User: The target is a glycosyltransferase from Corynebacterium sp. 13CS0277, and the design is an 80-residue minibinder. How does it sit?

Target sequence: MRYPRRKRGYTQDMLSIREAAALVEPFFAGFPLSKYVMRHDDDIVFCPHSPQMVVGLHPVGVHRRTGELFIRTSSAAEFPDWYWNGTWELMEDAIADEESRS

Starting design: MRVLTIRVERVSDDEVDVEIILRDSNGEVLLEIRRRIPRKELKAYLAGVFRALGVDKEFLIQMQPHLLEDKVTVRIPLPN

A model of the two together, with the target as the first chain:
Amino acid sequence: MRYPRRKRGYTQDMLSIREAAALVEPFFAGFPLSKYVMRHDDDIVFCPHSPQMVVGLHPVGVHRRTGELFIRTSSAAEFPDWYWNGTWELMEDAIADEESRS
Amino acid sequence: MRVLTIRVERVSDDEVDVEIILRDSNGEVLLEIRRRIPRKELKAYLAGVFRALGVDKEFLIQMQPHLLEDKVTVRIPLPN
């Protein structure tokens, strides 16, 4: 399916999941994205797929309304509950879910 | 540099086997845990292990998608 840019405004105009994925890919330095994503409100979080954990190779989130990227630092006393306890789901399932809502 | 190796294998719809091995920089085993636990308790169990070992909680977030696989081994470098 091809994604034209959606109108922005009151009607919940946000980056698609595929658009958000494209924004984060450069941060993963050639590691593939995990096929799982975590959605919360207007945010989506992506992980690199790497069983060998590397310092600085951490999840990256996207604020889908602004296109801003974010990283939750470990220097905070704890992560927000939604970030720690959120549900990881197949990216393709999340895409299909959003397309069915229209 | 110490290395924490976590192996998780799904053994049924409801249970996973968890193997946790911590080795020092010489490769000697400092900790070895093998347990079978309910699958729904896996995330909380590992969170407790990470807290007890002082593991950066960003690694637990990064490994969470791996825990959805039927069999996974992850390796986490830890400072001495």
């Amino acid at each position: 399916m091809r994604y034209p840019r959606r109108k922005r405004g009151y009607t919940q105009d946000m980056l698609s999941i595929r658009e958000a994925a494209a924004l984060v890919e450069p941060f993963f330095a050639g590691f593939p994205l995990s096929k799982y994503v975590m959605r919360h409100d207007d945010d989506i979080v992506f992980c690199p797929h790497s069983p060998q954990m590397v310092v600085g190779l951490h999840p990256v989130g996207v604020h889908r309304r602004t296109g801003e990227l974010f990283i939750r630092t470990s220097s905070a006393a704890e992560f927000p509950d939604w970030y720690w306890n959120g549900t990881w789901e197949l990216m393709e399932d999340a895409i299909a879910d959003e397309e069915s809502r229209s | 540099m110490r290395v924490l190796t976590i192996r998780v294998e799904r053994v049924s719809d409801d249970e996973v086997d968890v193997e946790i091995i911590l080795r020092d920089s010489n490769g000697e085993v400092l900790l070895e845990i093998r347990r079978r636990i309910p699958r729904k308790e896996l995330k909380a169990y590992l969170a407790g292990v990470f807290r007890a070992l002082g593991v950066d909680k960003e690694f637990l977030i990064q490994m969470q998608p791996h825990l959805l696989e039927d069999k996974v081994t992850v390796r986490i470098p830890l400072p001495n």

Reply: The structures and binding outcomes here all come from computation, and none is a measurement. The binder's second helix lies across a mostly loop-built surface, with I61, Q64, P65 and L68 against an aromatic patch formed by target Y36, F79, Y83, W84 and W88. The binder's fourth strand pairs with the backbone of target P51 and M53, while binder F59, V74, I76 and P77 gather around the M53 side chain. This design is the first incumbent, the running best on which each trial is made and judged.

User: What does the binder mutation Q64->M do?

Reply: Q64, on the second helix, hydrogen-bonds to target W88 and the W84 backbone, and rests against W88. With methionine, computed binding is essentially unchanged, so the incumbent stays. M64 lies against target Y83, W84 and W88, and this nonpolar contact may offset the lost hydrogen bonds.

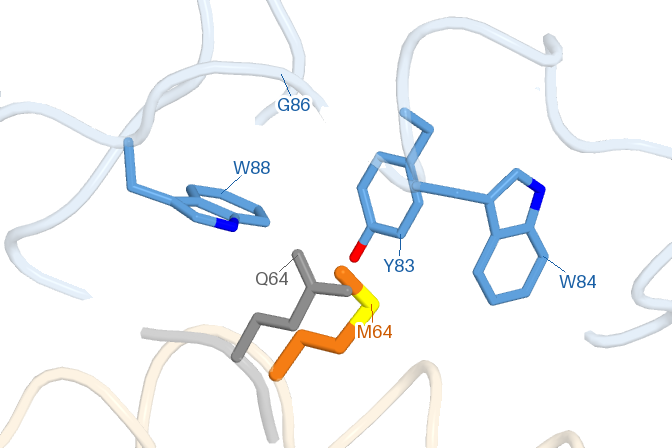
Q64->M beside target Y83, W84 and W88, with the old side chain gray, the new one orange and target residues blue. Each close-up shows one of several predicted models, with close polar atoms joined by dashes; the text follows the consensus of the predictions, so the two can differ.

User: And its neighbor, M63->H?

Reply: M63 only grazes target M53. Histidine is predicted to diminish binding greatly, and is dropped. The variant cannot be placed reliably on the target. So light a contact does not explain this, though methionine might support the binder's own fold.

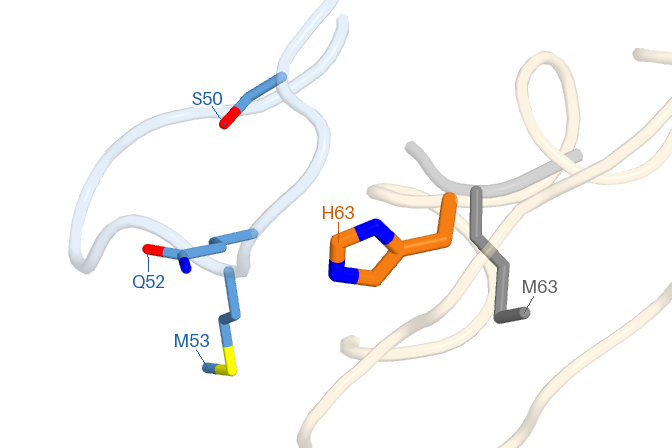
M63->H near target S50, Q52 and M53.

User: What about V74->L?

Reply: V74, on the fourth strand, touches target M53. Predicted affinity increases greatly, and this becomes the incumbent. L74 reaches target P51 as well as M53, so the longer hydrophobic side chain probably fills this space better. Elsewhere, binder E69 gains a hydrogen bond to target Y36, while several other hydrogen bonds disappear.

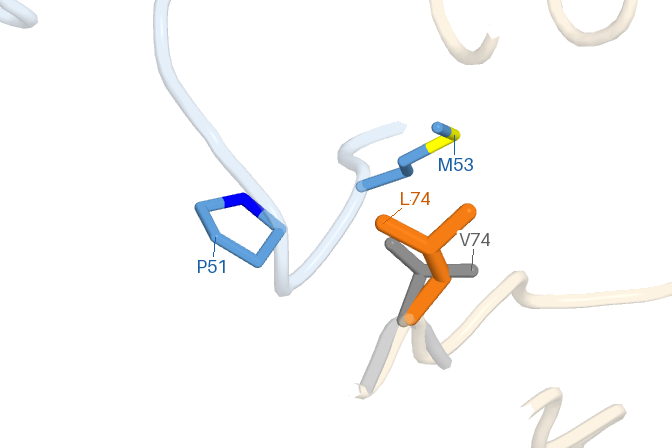
V74->L with target P51 and M53.

User: How does R75->F fare?

Reply: R75 makes the strand's backbone hydrogen bonds to target P51 and M53, and leans on Q52. Computed binding goes down, so arginine stays. F75 preserves all these contacts, which leaves the loss unexplained. A polar side chain may simply be more comfortable beside target Q52.

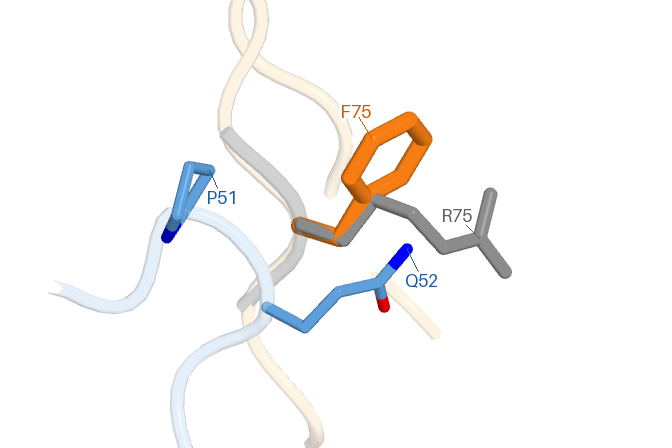
R75->F next to target P51 and Q52.

User: What happens with E69->A?

Reply: E69, in the loop after the second helix, hydrogen-bonds to target Y36. Predicted affinity decreases sharply, and the mutation is set aside. No dependable binding arrangement emerges. Alanine cannot make that bond, but the starting design sits on the target without it, so its loss is probably only part of the reason.

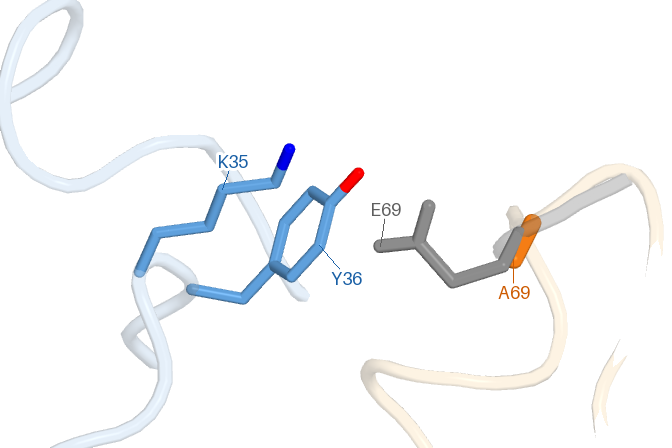
E69->A laid onto the incumbent's pose, near target K35 and Y36.

User: And L68->I?

Reply: L68, on the second helix, nestles against target Y36 and W88. The swap is predicted to diminish binding severely, so leucine remains. The variant's position on the target is uncertain. Isoleucine is the same size but branches closer to the backbone, which may suit both the helix and these rings less well.

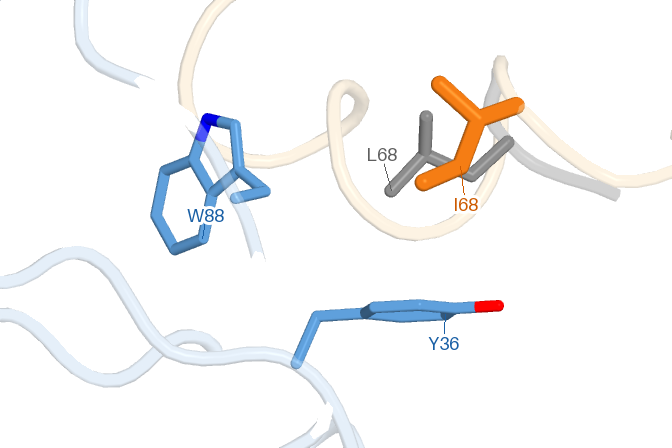
L68->I laid onto the incumbent's pose, with target Y36 and W88.

User: What does Q64->Y do?

Reply: The incumbent's glutamine hydrogen-bonds to target W88 and the W84 backbone. With tyrosine, computed binding goes down steeply, and the incumbent stands. There is no trustworthy model of the complex. Since flexible methionine is tolerated, a rigid ring may be too bulky between the target's tryptophans.

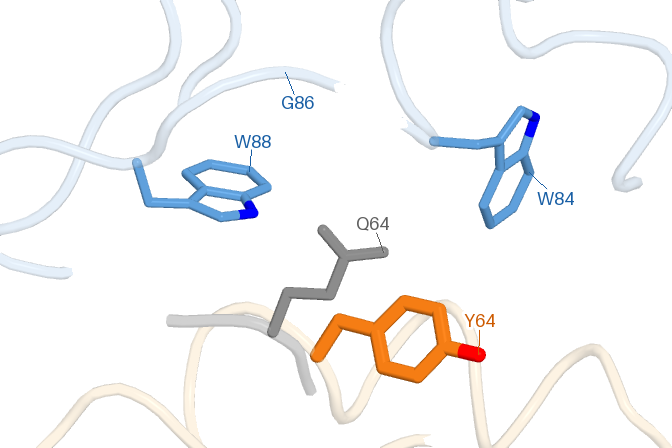
Q64->Y among target W84, G86 and W88.

User: How about reversing a charge with E58->K?

Reply: Binder E58, early in the second helix, touches target H58. Predicted affinity decreases, and glutamate is retained. K58 only brushes target T73, and binder K57 loses contact with target F79. A positive charge may be less welcome near target H58 and R72.

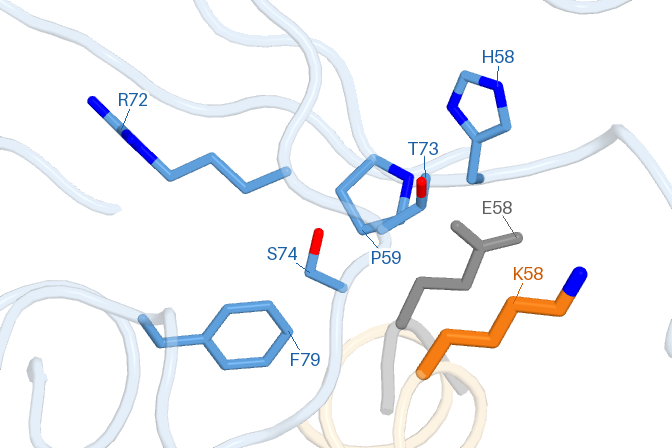
E58->K near target H58, R72, T73 and S74.

User: What about Q64->N?

Reply: Again this replaces the glutamine bonded to target W84 and W88. Asparagine is predicted to diminish binding greatly and is not kept. The variant finds no convincing placement. It has the same amide on a shorter stem, so together with methionine and tyrosine it suggests that reach and flexibility matter more here than polarity.

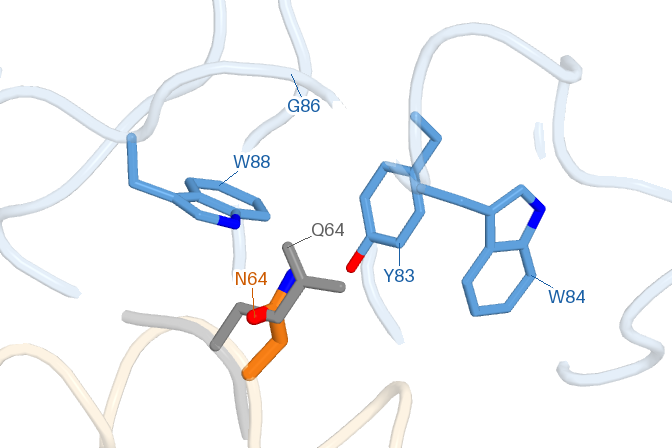
Q64->N beside target Y83, W84 and W88.

User: And R75->Q?

Reply: R75 pairs with the backbone of target P51 and M53 and touches Q52. Computed binding holds about level, so the incumbent is unchanged. Q75 makes the same contacts. The positive charge appears dispensable, and the contrast with phenylalanine suggests a preference for flexible polar side chains.

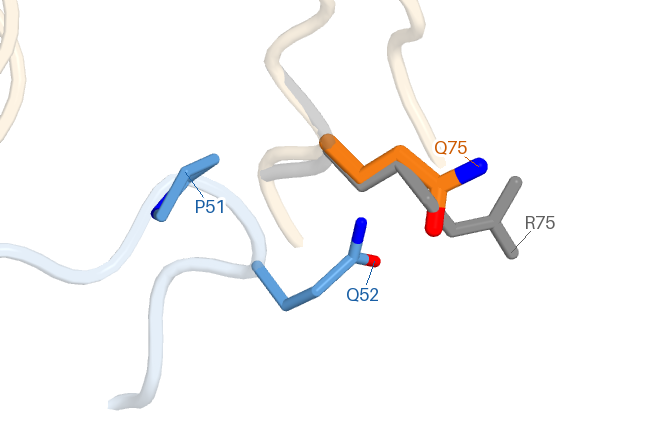
R75->Q next to target P51 and Q52.

User: What comes of F59->M?

Reply: Binder F59, on the second helix, presses against target M53 and V54. Predicted affinity decreases, so phenylalanine stays. M59 touches target M53 and V55, and the bond from binder E69 to target Y36 is lost. A broad, rigid ring probably covers this hydrophobic stretch better than a slender chain.

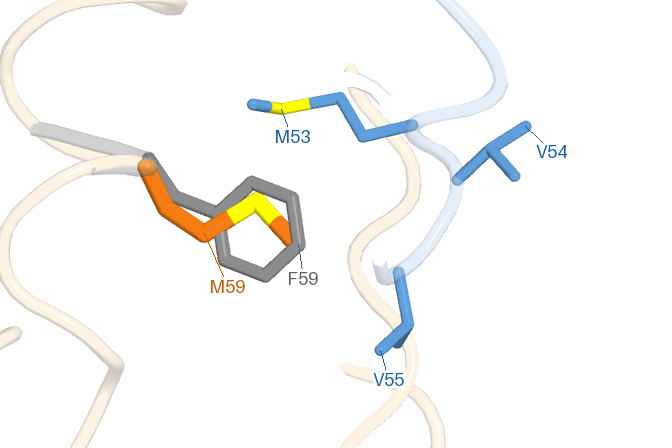
F59->M with target M53, V54 and V55.

User: And K57->L?

Reply: Binder K57, on the same helix, lies along target S74 and F79 and hydrogen-bonds to the A76 backbone. Computed binding goes down, and the mutation is discarded. L57 makes only faint contact with target A76 and W84. Leucine lacks lysine's reach and its hydrogen-bonding tip, which likely accounts for the drop.

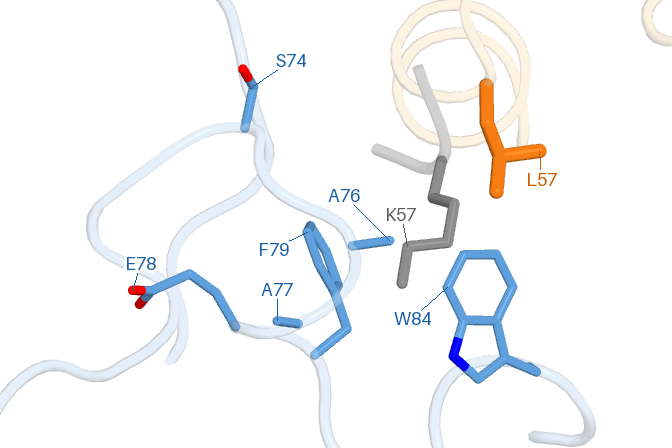
K57->L near target S74, A76, F79 and W84.

User: How does P77->V turn out?

Reply: P77, on the fourth strand, sits against target M53. Valine is predicted to diminish binding, so proline is kept. V77 scarcely reaches target Q52 and M53, and binder R75 loses contact with Q52. Proline's ring may both fit the methionine and hold the strand in shape.

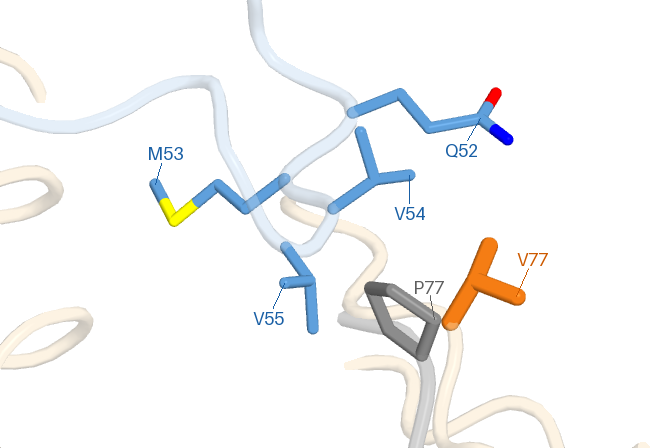
P77->V beside target Q52 and M53.

User: What does E58->W do?

Reply: The binder's glutamate touches target H58. With tryptophan, predicted affinity decreases, and the incumbent stands. W58 spreads over target H58, P59, I71, R72, T73 and F79, so wider contact does not ensure a better prediction. Both lysine and tryptophan remove the negative charge, which may be what this spot favors.

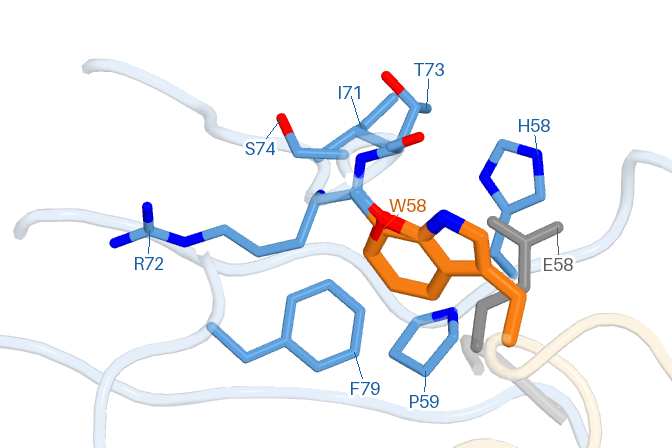
E58->W among target H58, P59, I71, R72, T73 and F79.

User: What about I61->F?

Reply: I61, midway along the second helix, contacts target P59, F79, Y83, W84 and W88. Computed binding goes up, and the mutation joins V74->L in a new incumbent. F61 meets target A76, F79, Y83 and W84, and its backbone hydrogen-bonds to Y83. Its ring probably fits well among these aromatic side chains. Binder K43 also settles against target W84, and binder E58 shifts toward target G56 and S74.

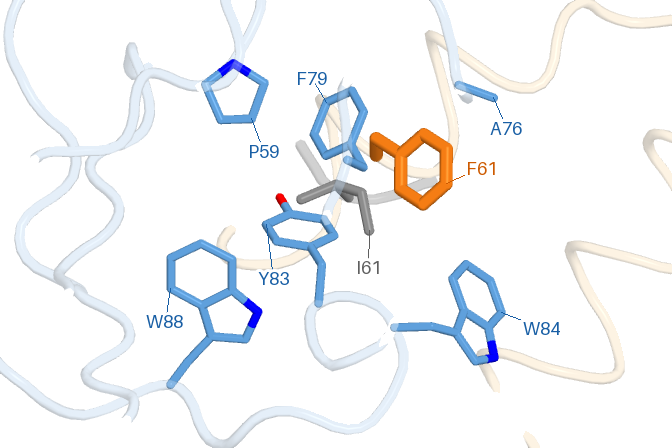
I61->F with target A76, F79, Y83 and W84.

User: And H66->Q?

Reply: H66, on the second helix, touches target H49, S50 and P51 and hydrogen-bonds to the S50 backbone. Glutamine is predicted to boost binding, and is carried forward. Q66 keeps that bond and the H49 contact, while binder Q64 regains its hydrogen bond to target W88. A flexible amide may let the helix seat better, although the contacts leave the reason unclear.

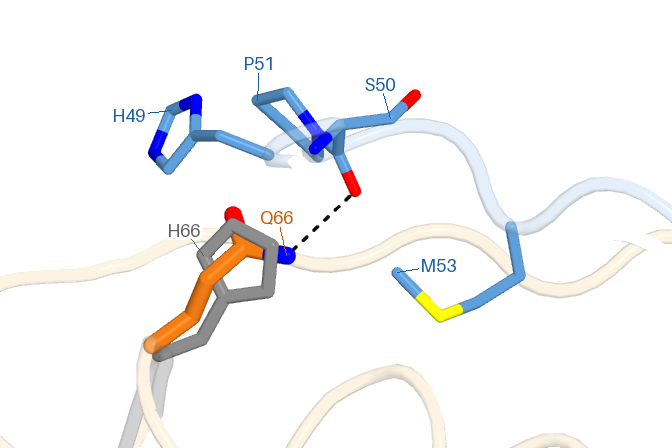
H66->Q beside target H49, S50 and P51.

User: Which design is best overall?

Reply: The one carrying I61->F/H66->Q/V74->L. Its predicted affinity is far above that of the starting design, and its interface is modelled with confidence.

Final design: MRVLTIRVERVSDDEVDVEIILRDSNGEVLLEIRRRIPRKELKAYLAGVFRALGVDKEFLFQMQPQLLEDKVTLRIPLPN

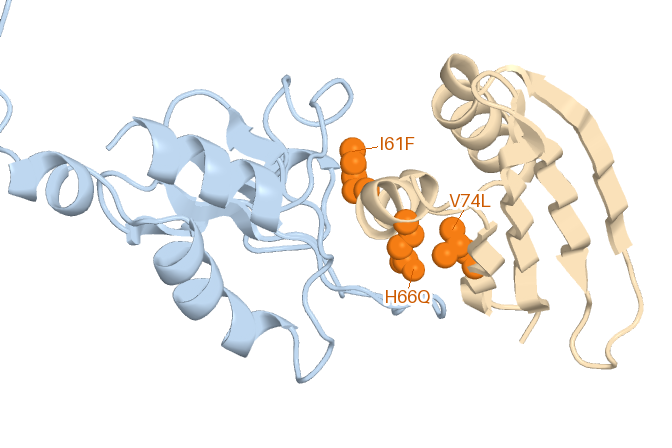
The whole final complex, with the target pale blue, the binder pale orange and the side chains that differ from the start as orange spheres.

User: What does this target want from a binder?

Reply: The predictions favor a helix that fits the target's aromatic patch closely. On the binder, that means phenylalanine at 61 against target F79, Y83 and W84, and P65 and L68 against target Y36 and W88. Position 64 suits a long, unbranched side chain, either glutamine or methionine, and 66 suits a glutamine that can bond to the target S50 backbone.

They also favor a strand paired with target P51 and M53, with hydrophobic cover from binder L74, I76, P77 and F59. Position 75 bonds through its backbone and accepts arginine or glutamine, but does less well with phenylalanine. Binder K57, E58, M63 and E69 each fare better than the replacements tried, even where their direct contacts look modest.

The steepest predicted losses, and so the changes most worth avoiding, come from shortening position 64 or giving it a ring, and from histidine at 63, isoleucine at 68 or alanine at 69.